The target is acylphosphatase from Halobacillus.

Target sequence: MPRKHLVFHGRVQGVGFRATAQSLAKQHSLTGWVKNKEDGTVELEAEGDDQALQSFYEEIKDGPSPFIKIETIDEQHYEDEKGHRKFKVLY

Starting nanobody, numbered sequentially along the chain: QLQLVESGGGLVQAGGSMRLSCAASGSISGYWMGWHRQAPGKQRELVAAIDGSFRLYDDSVKGRFTISRDNTKNTVYLQMNSLKVEDTAVYYCARYPFFRSTPDYWGQGTQVTVSS

Structure prediction before any mutation:
């Protein structure tokens, strides 16, 4: 299954982004993780069906809740999976 | 077609308190709801938002404003304490579609005027 690695820049920490991302990923049956980085960005990895990954990306890139403002996203797409079993919030 | 109707605005002295209400014509359960404000000559800004146990605030109102909701009454509240002249604005209630940061429904607004 394919995998995406994303780094979100903008107003993305302290605004409920990790919990919203986990909820959205679970809605699309994606596995992976999301965490805050010390540089103020949010890092996320998701794996699952191609259509689910694309739908997830399209929904999350526009800011998936009121206080989130995404300015840029660094995206990498991989054809191989790491075998994540759940979608976790990492600290 | 959802309708949102704000009430509770008016004139209040600085340091005072006021509670705004937003009555929805249909269910708001499960949706992000927000309060925005627009001061004269300024852009509308998000002040507070609520969904489930999440209550988020703009830094300008943290510790002074409290957003809450009663899903059985389809009503959202904004308790505003320690009001400042800078809080003078038209306050708008908004509902957000699932997983969006742009509202799909707005109220008509209620004026809050804080006098010194």

Every structure and outcome here is a computed prediction, plausible but untested by experiment.

## Position 99

We begin with tryptophan in place of Phe99, in the binder's CDR3 loop. The phenylalanine rests against Thr20, Ser23, Leu24 and Gln27 on a target helix. The predicted loss is large, and the mutant cannot be placed reliably on the target. Tryptophan's double ring is probably too bulky for this spot.

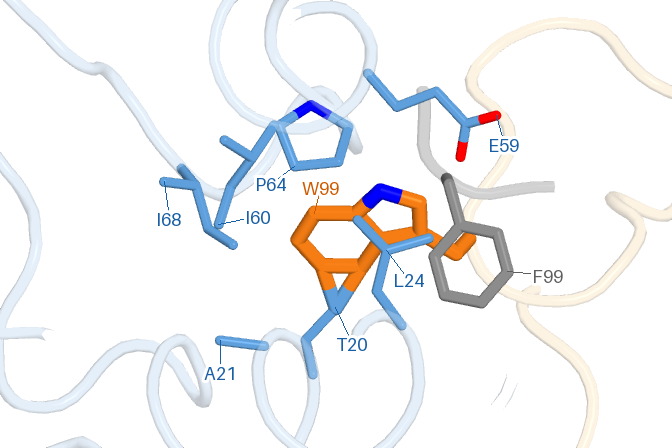
Tryptophan (orange) in place of Phe99 (gray), with target residues in blue, including Thr20, Leu24 and Pro64. These views use one predicted model apiece and draw its polar contacts as dashes; the description keeps to bonds found in a majority of the models.

## Positions 96 and 101

Now take alanine in place of Tyr96 and methionine in place of Ser101. The tyrosine lies against the target's Pro66, while the serine hydrogen-bonds to the target backbone at Asp62 and Gly63. This mutant ranks far lower than the parent sequence, our best so far, and its binding geometry is uncertain. Losing either the ring or the serine hydroxyl could be responsible.

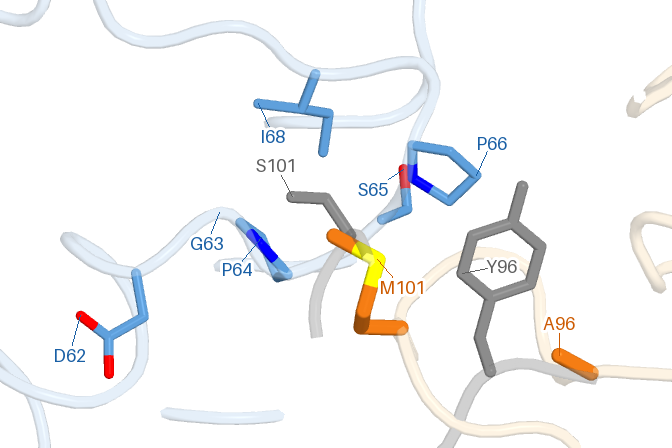
Alanine in place of Tyr96 and methionine in place of Ser101, near target Asp62, Gly63 and Pro66.

## Positions 56 and 99

Next come tryptophan in place of Leu56 and glutamine in place of Phe99. The leucine, in CDR2, contacts the target's Val15 and Phe67, and the phenylalanine meets the helix. Predicted affinity is much lower, with no dependable pose. Crowding at 56 and a polar group at 99 are both plausible causes.

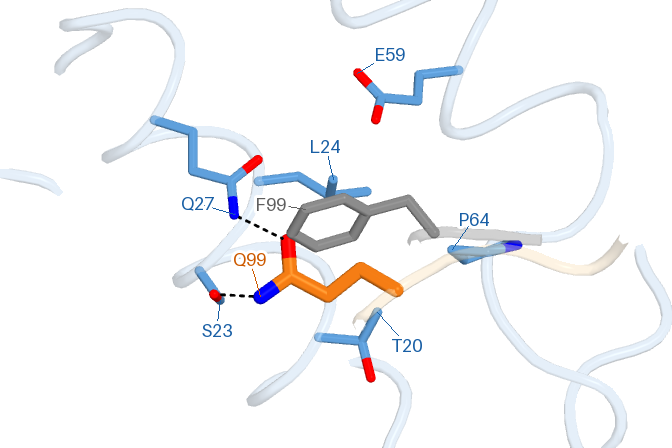
Glutamine in place of Phe99, beside target Thr20, Ser23, Leu24 and Gln27.

## Positions 58 and 101

Here we have glycine in place of Asp58, which grazes the target's Phe67, and aspartate in place of Ser101, which bonds to the target backbone. The predicted effect is strongly negative. No clear arrangement emerges, but a negative charge may sit poorly near backbone carbonyls, and glycine may loosen CDR2.

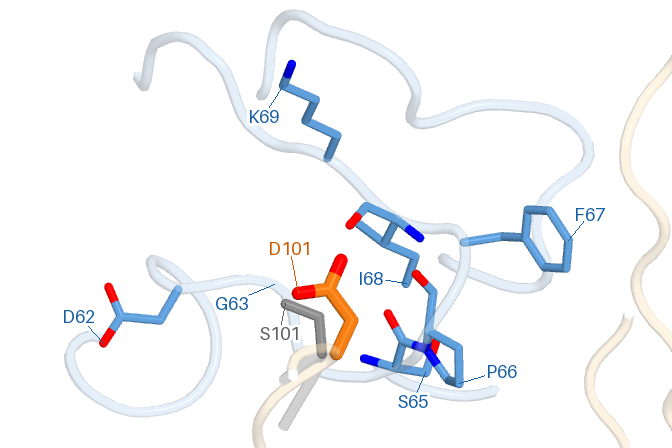
Aspartate in place of Ser101, laid onto the parent's pose near target Asp62, Gly63 and Ser65.

## Positions 58 and 100

What about proline in place of Asp58, with serine in place of Arg100? Both original residues touch the target lightly, the aspartate at Phe67 and the arginine at Glu59 and from Gly63 to Pro66. This mutant is predicted to bind far more weakly, and its position is unresolved. Such faint contacts hardly explain that, although proline might distort the binder's backbone.

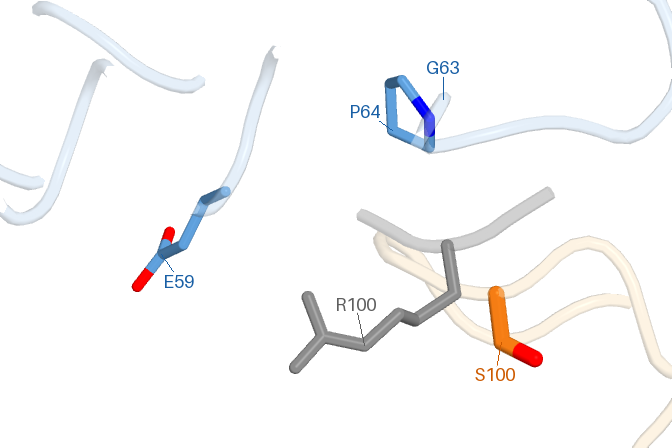
Serine in place of Arg100, with target Glu59, Gly63 and Pro64.

## Positions 57 and 101

Consider phenylalanine in place of Tyr57 and tyrosine in place of Ser101. The binder's Tyr57 only brushes the target's Phe67, whereas the serine holds the target backbone at Asp62 and Gly63. We get a large predicted loss and no trustworthy complex. A ring may not fit where serine sat, but we cannot separate the two replacements.

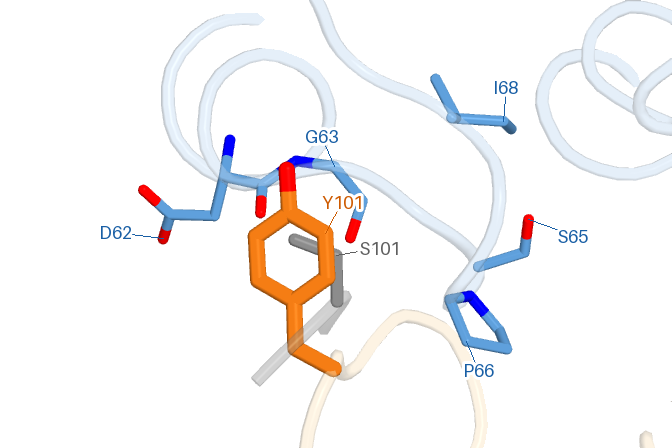
Tyrosine in place of Ser101, beside target Asp62, Gly63 and Pro66.

## Positions 32 and 100

This mutant has isoleucine in place of Trp32, in CDR1, and lysine in place of Arg100. The tryptophan leans on the target's Ser65 and Pro66, and the arginine skims that loop and Glu59. The result is a predicted gain, and both replacements enter the parent sequence.

Ile32 contacts the target's Pro66 and Phe67, while Lys100 touches the loop only lightly. The binder's Asp51 and Phe54 now reach Phe67 too, although its Leu46 loses its packing against Pro66 and Phe67, and its Ala49 against Pro66. A smaller residue at 32 may let the binder settle differently around this loop, but the gain belongs to the pair.

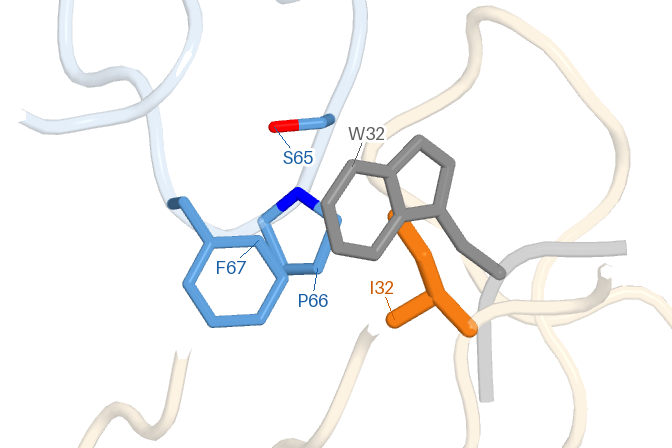
Isoleucine in place of Trp32, against target Ser65, Pro66 and Phe67.

## Arginine at 100

Keeping Ile32, we look at arginine in place of Lys100, which skims the target from Gly63 to Pro66. The mutant ranks lower, so lysine stays. Arginine actually forms a salt bridge with the target's Glu59, so the contacts do not explain the result. Notice that an added charge pair need not improve a design.

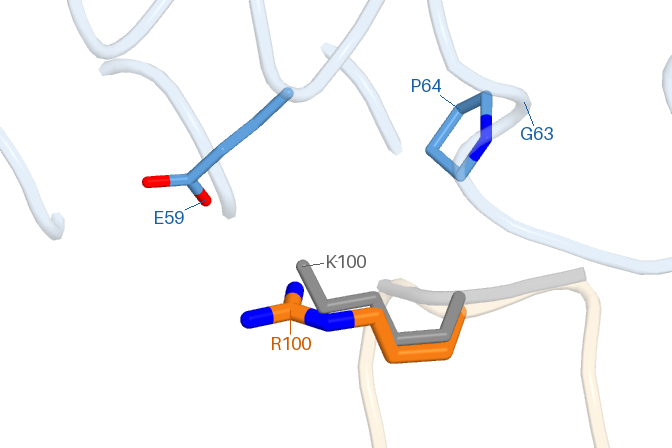
Arginine in place of Lys100, near target Glu59, Gly63 and Pro64.

## Glycine at 101

Now we have glycine in place of Ser101. In this parent sequence, the serine contacts the target's Ser65 and shares a backbone-to-backbone hydrogen bond with its Gly63. Predicted affinity is lower. Glycine keeps the hydrogen bond but loses the Ser65 contact, which suggests that the side chain contributes. Extra loop flexibility may also cost something.

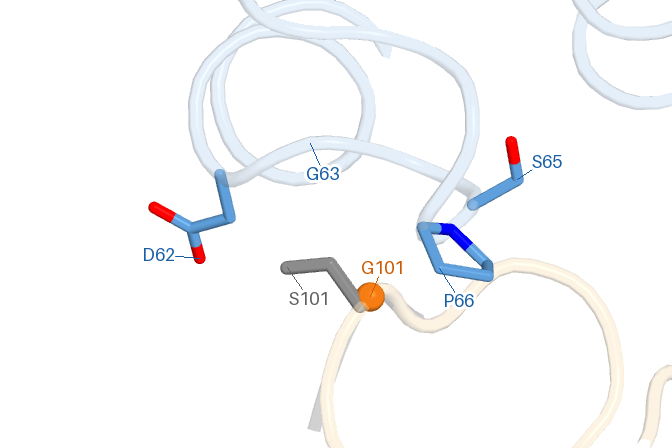
Glycine in place of Ser101, with target Gly63 and Ser65.

## Asparagine at 101

With asparagine in place of Ser101, the same contacts with the target's Gly63 and Ser65 are in play. This mutant is predicted to bind more tightly and becomes the parent sequence. Asn101 hydrogen-bonds to the target backbone at Asp62 and Gly63, and nestles against Gly63, Ser65 and Pro66. Its short, neutral amide seems to have the reach to bond while fitting the loop, outweighing the loss of the backbone-to-backbone bond.

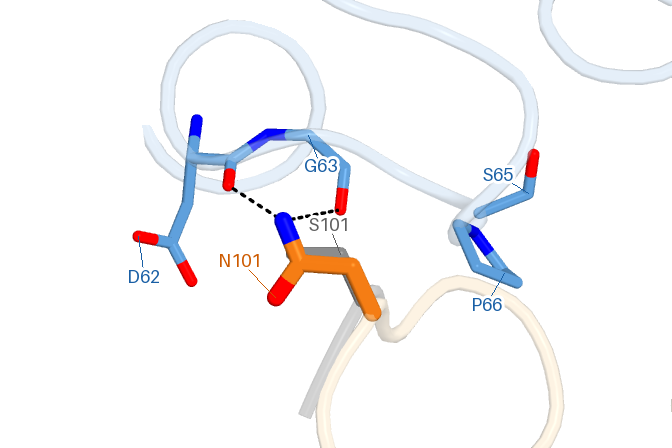
Asparagine in place of Ser101, beside target Asp62, Gly63, Ser65 and Pro66.

## Tryptophan at 100

Next is tryptophan in place of Lys100, whose backbone now hydrogen-bonds to that of the target's Pro64. The predicted loss is large, and no reliable pose is found. That bond needs no particular side chain, but a rigid, bulky ring may keep CDR3 from approaching closely.

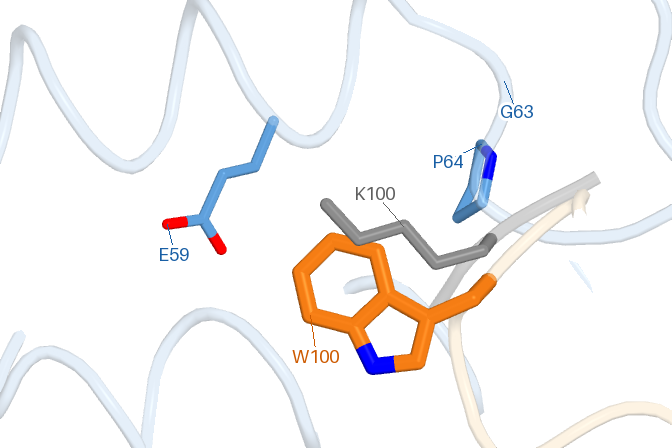
Tryptophan in place of Lys100, near target Glu59, Gly63 and Pro64.

## Positions 49 and 56

Over in CDR2, we have tryptophan in place of Ala49 and valine in place of Leu56. The alanine just reaches the target's Pro66 and Phe67, and the leucine presses on Phe67. The mutant ranks far lower, with its placement left in doubt. Tryptophan could crowd the target loop, or the shorter valine could fail to reach it.

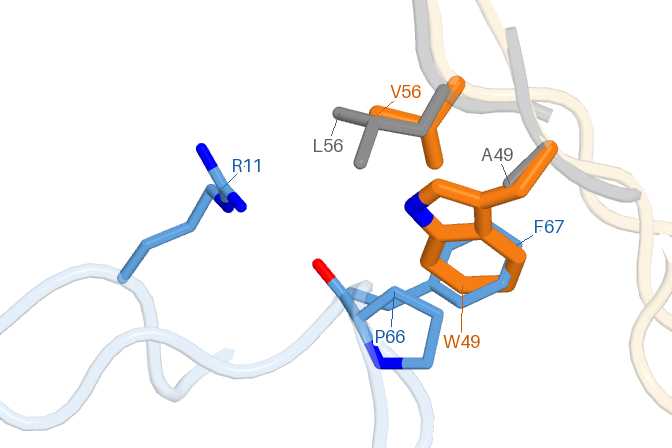
Tryptophan in place of Ala49 and valine in place of Leu56, laid onto the parent's pose near target Arg11, Pro66 and Phe67.

## Position 54

Take leucine in place of Phe54, whose ring contacts the target's Val15, Gly16 and Phe67. The predicted effect is positive, and we carry this replacement forward. Leucine keeps Val15 and Phe67 and gives up Gly16. The contacts alone do not explain the gain, but a smaller hydrophobic side chain may fit more comfortably between these target loops.

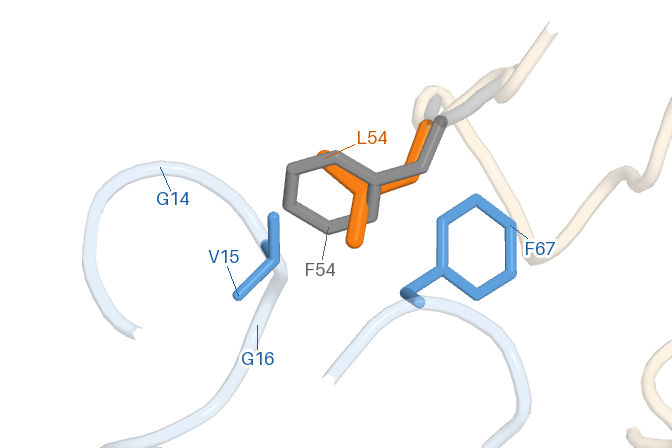
Leucine in place of Phe54, with target Val15, Gly16 and Phe67.

## Position 55

Next door is threonine in place of Arg55, which has only a glancing contact with the target's Phe67. Predicted affinity is essentially unchanged, and the parent sequence keeps arginine. Threonine makes the same faint contact, so this side chain probably contributes little.

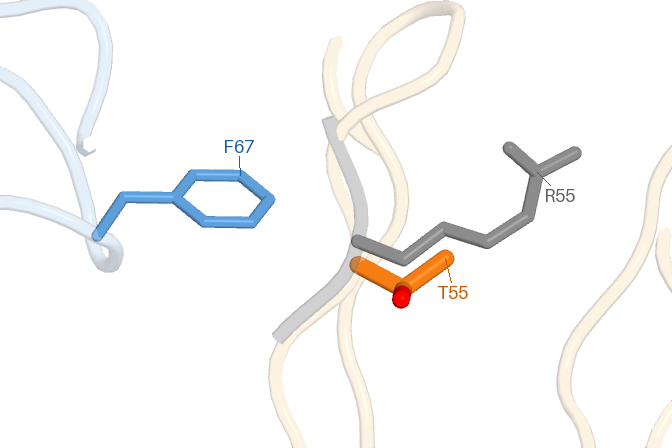
Threonine in place of Arg55, near target Phe67.

## Position 32

What happens with leucine in place of Ile32, which sits against the target's Pro66 and Phe67? The mutant is predicted to bind much more weakly. Leucine touches the same two residues, so the contacts offer no explanation. Shape may matter, since isoleucine branches closer to the backbone.

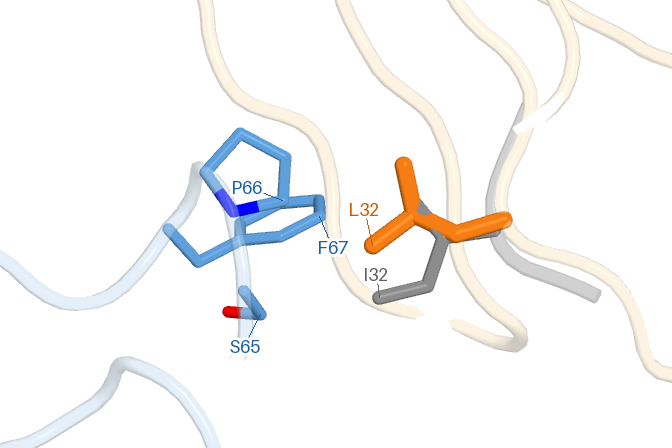
Leucine in place of Ile32, beside target Ser65, Pro66 and Phe67.

## Positions 96 and 100

Here leucine in place of Tyr96 accompanies arginine in place of Lys100. The tyrosine rests on the target's Pro66, and the lysine makes a backbone hydrogen bond with its Pro64. Predicted affinity is far lower, and the complex is poorly defined. Arginine was unfavorable on its own earlier, and losing the ring may add to that.

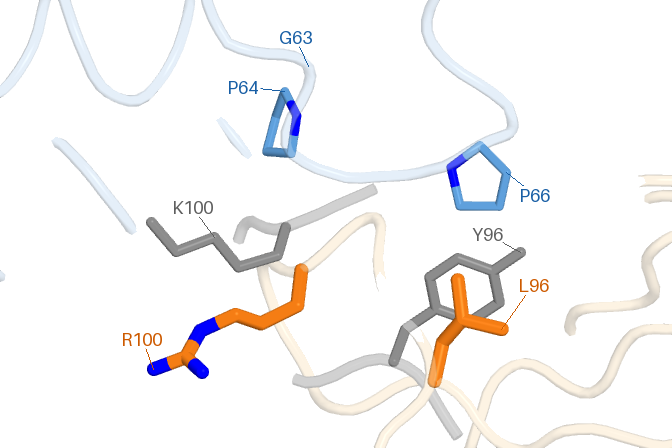
Leucine in place of Tyr96 and arginine in place of Lys100, with target Gly63, Pro64 and Pro66.

## Position 50

We turn to phenylalanine in place of Ile50, a CDR2 residue that scarcely meets the target's Phe67. The mutant ranks about level with the parent sequence, which stays as it is. The ring is just as marginal to the interface, so its extra bulk presumably goes unused.

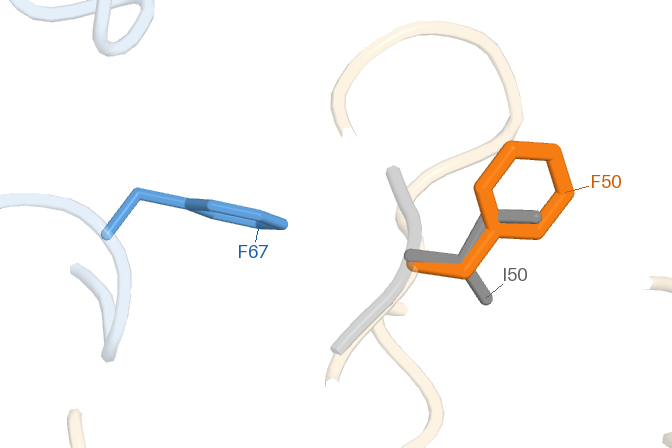
Phenylalanine in place of Ile50, near target Phe67.

## Position 96

Now consider leucine in place of Tyr96 alone, changing the side chain that lies on the target's Pro66. The predicted effect is strongly negative. Leucine still contacts Pro66, and the binder's Leu56 joins it, but its Asn101 loses the hydrogen bonds to the target's Asp62 and Gly63 and the packing against Gly63. Aromatic rings pair well with proline, and this one may also hold CDR3 in position for those bonds.

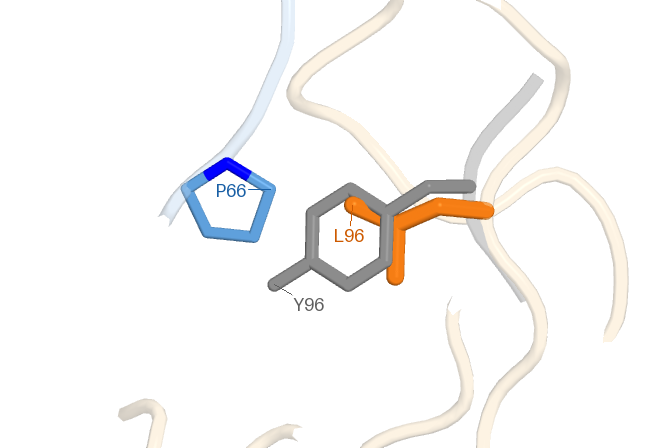
Leucine in place of Tyr96, against target Pro66.

## What the predictions favor

The best design ranks far higher than the start and has a confidently predicted interface. It carries isoleucine in place of Trp32, leucine in place of Phe54, lysine in place of Arg100 and asparagine in place of Ser101.

Its sequence: QLQLVESGGGLVQAGGSMRLSCAASGSISGYIMGWHRQAPGKQRELVAAIDGSLRLYDDSVKGRFTISRDNTKNTVYLQMNSLKVEDTAVYYCARYPFFKNTPDYWGQGTQVTVSS

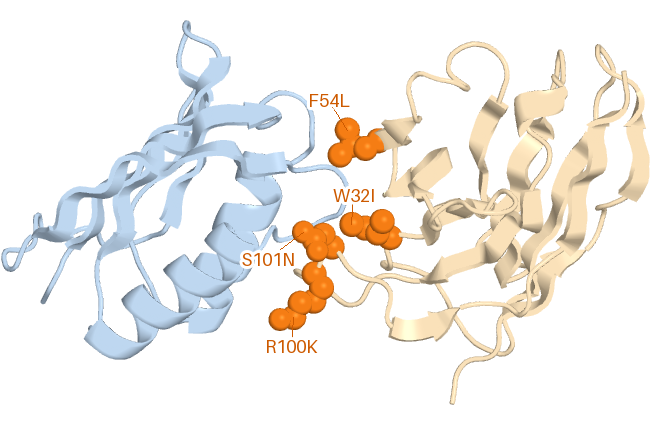
The whole complex, with the target pale blue, the binder pale orange and side chains that differ from the start as orange spheres.

The predictions favor a binder that surrounds the target's Pro66 and Phe67 with closely fitted, mostly hydrophobic side chains. The binder's Ile32 meets both, its aromatic Tyr96 covers Pro66, and its Ala49, Asp51, Leu54 and Leu56 gather around Phe67. Those two leucines also reach the target's Val15 and Arg11, respectively.

In CDR3, the predictions favor phenylalanine at 99 against the target helix at Thr20, Ser23 and Leu24. They prefer lysine at 100, whose backbone bonds to the target's Pro64, and a short, neutral amide at 101 for the target backbone at Asp62 and Gly63. Binder positions 50 and 55 appear indifferent to the replacements tried.

They disfavor tryptophan at 99 or 100, arginine at 100, glycine at 101, and leucine at 32 or 96. Tryptophan at 49 or 56, glutamine at 99, proline or glycine at 58, and large or acidic residues at 101 are also suspect, though we have seen them only alongside a second replacement.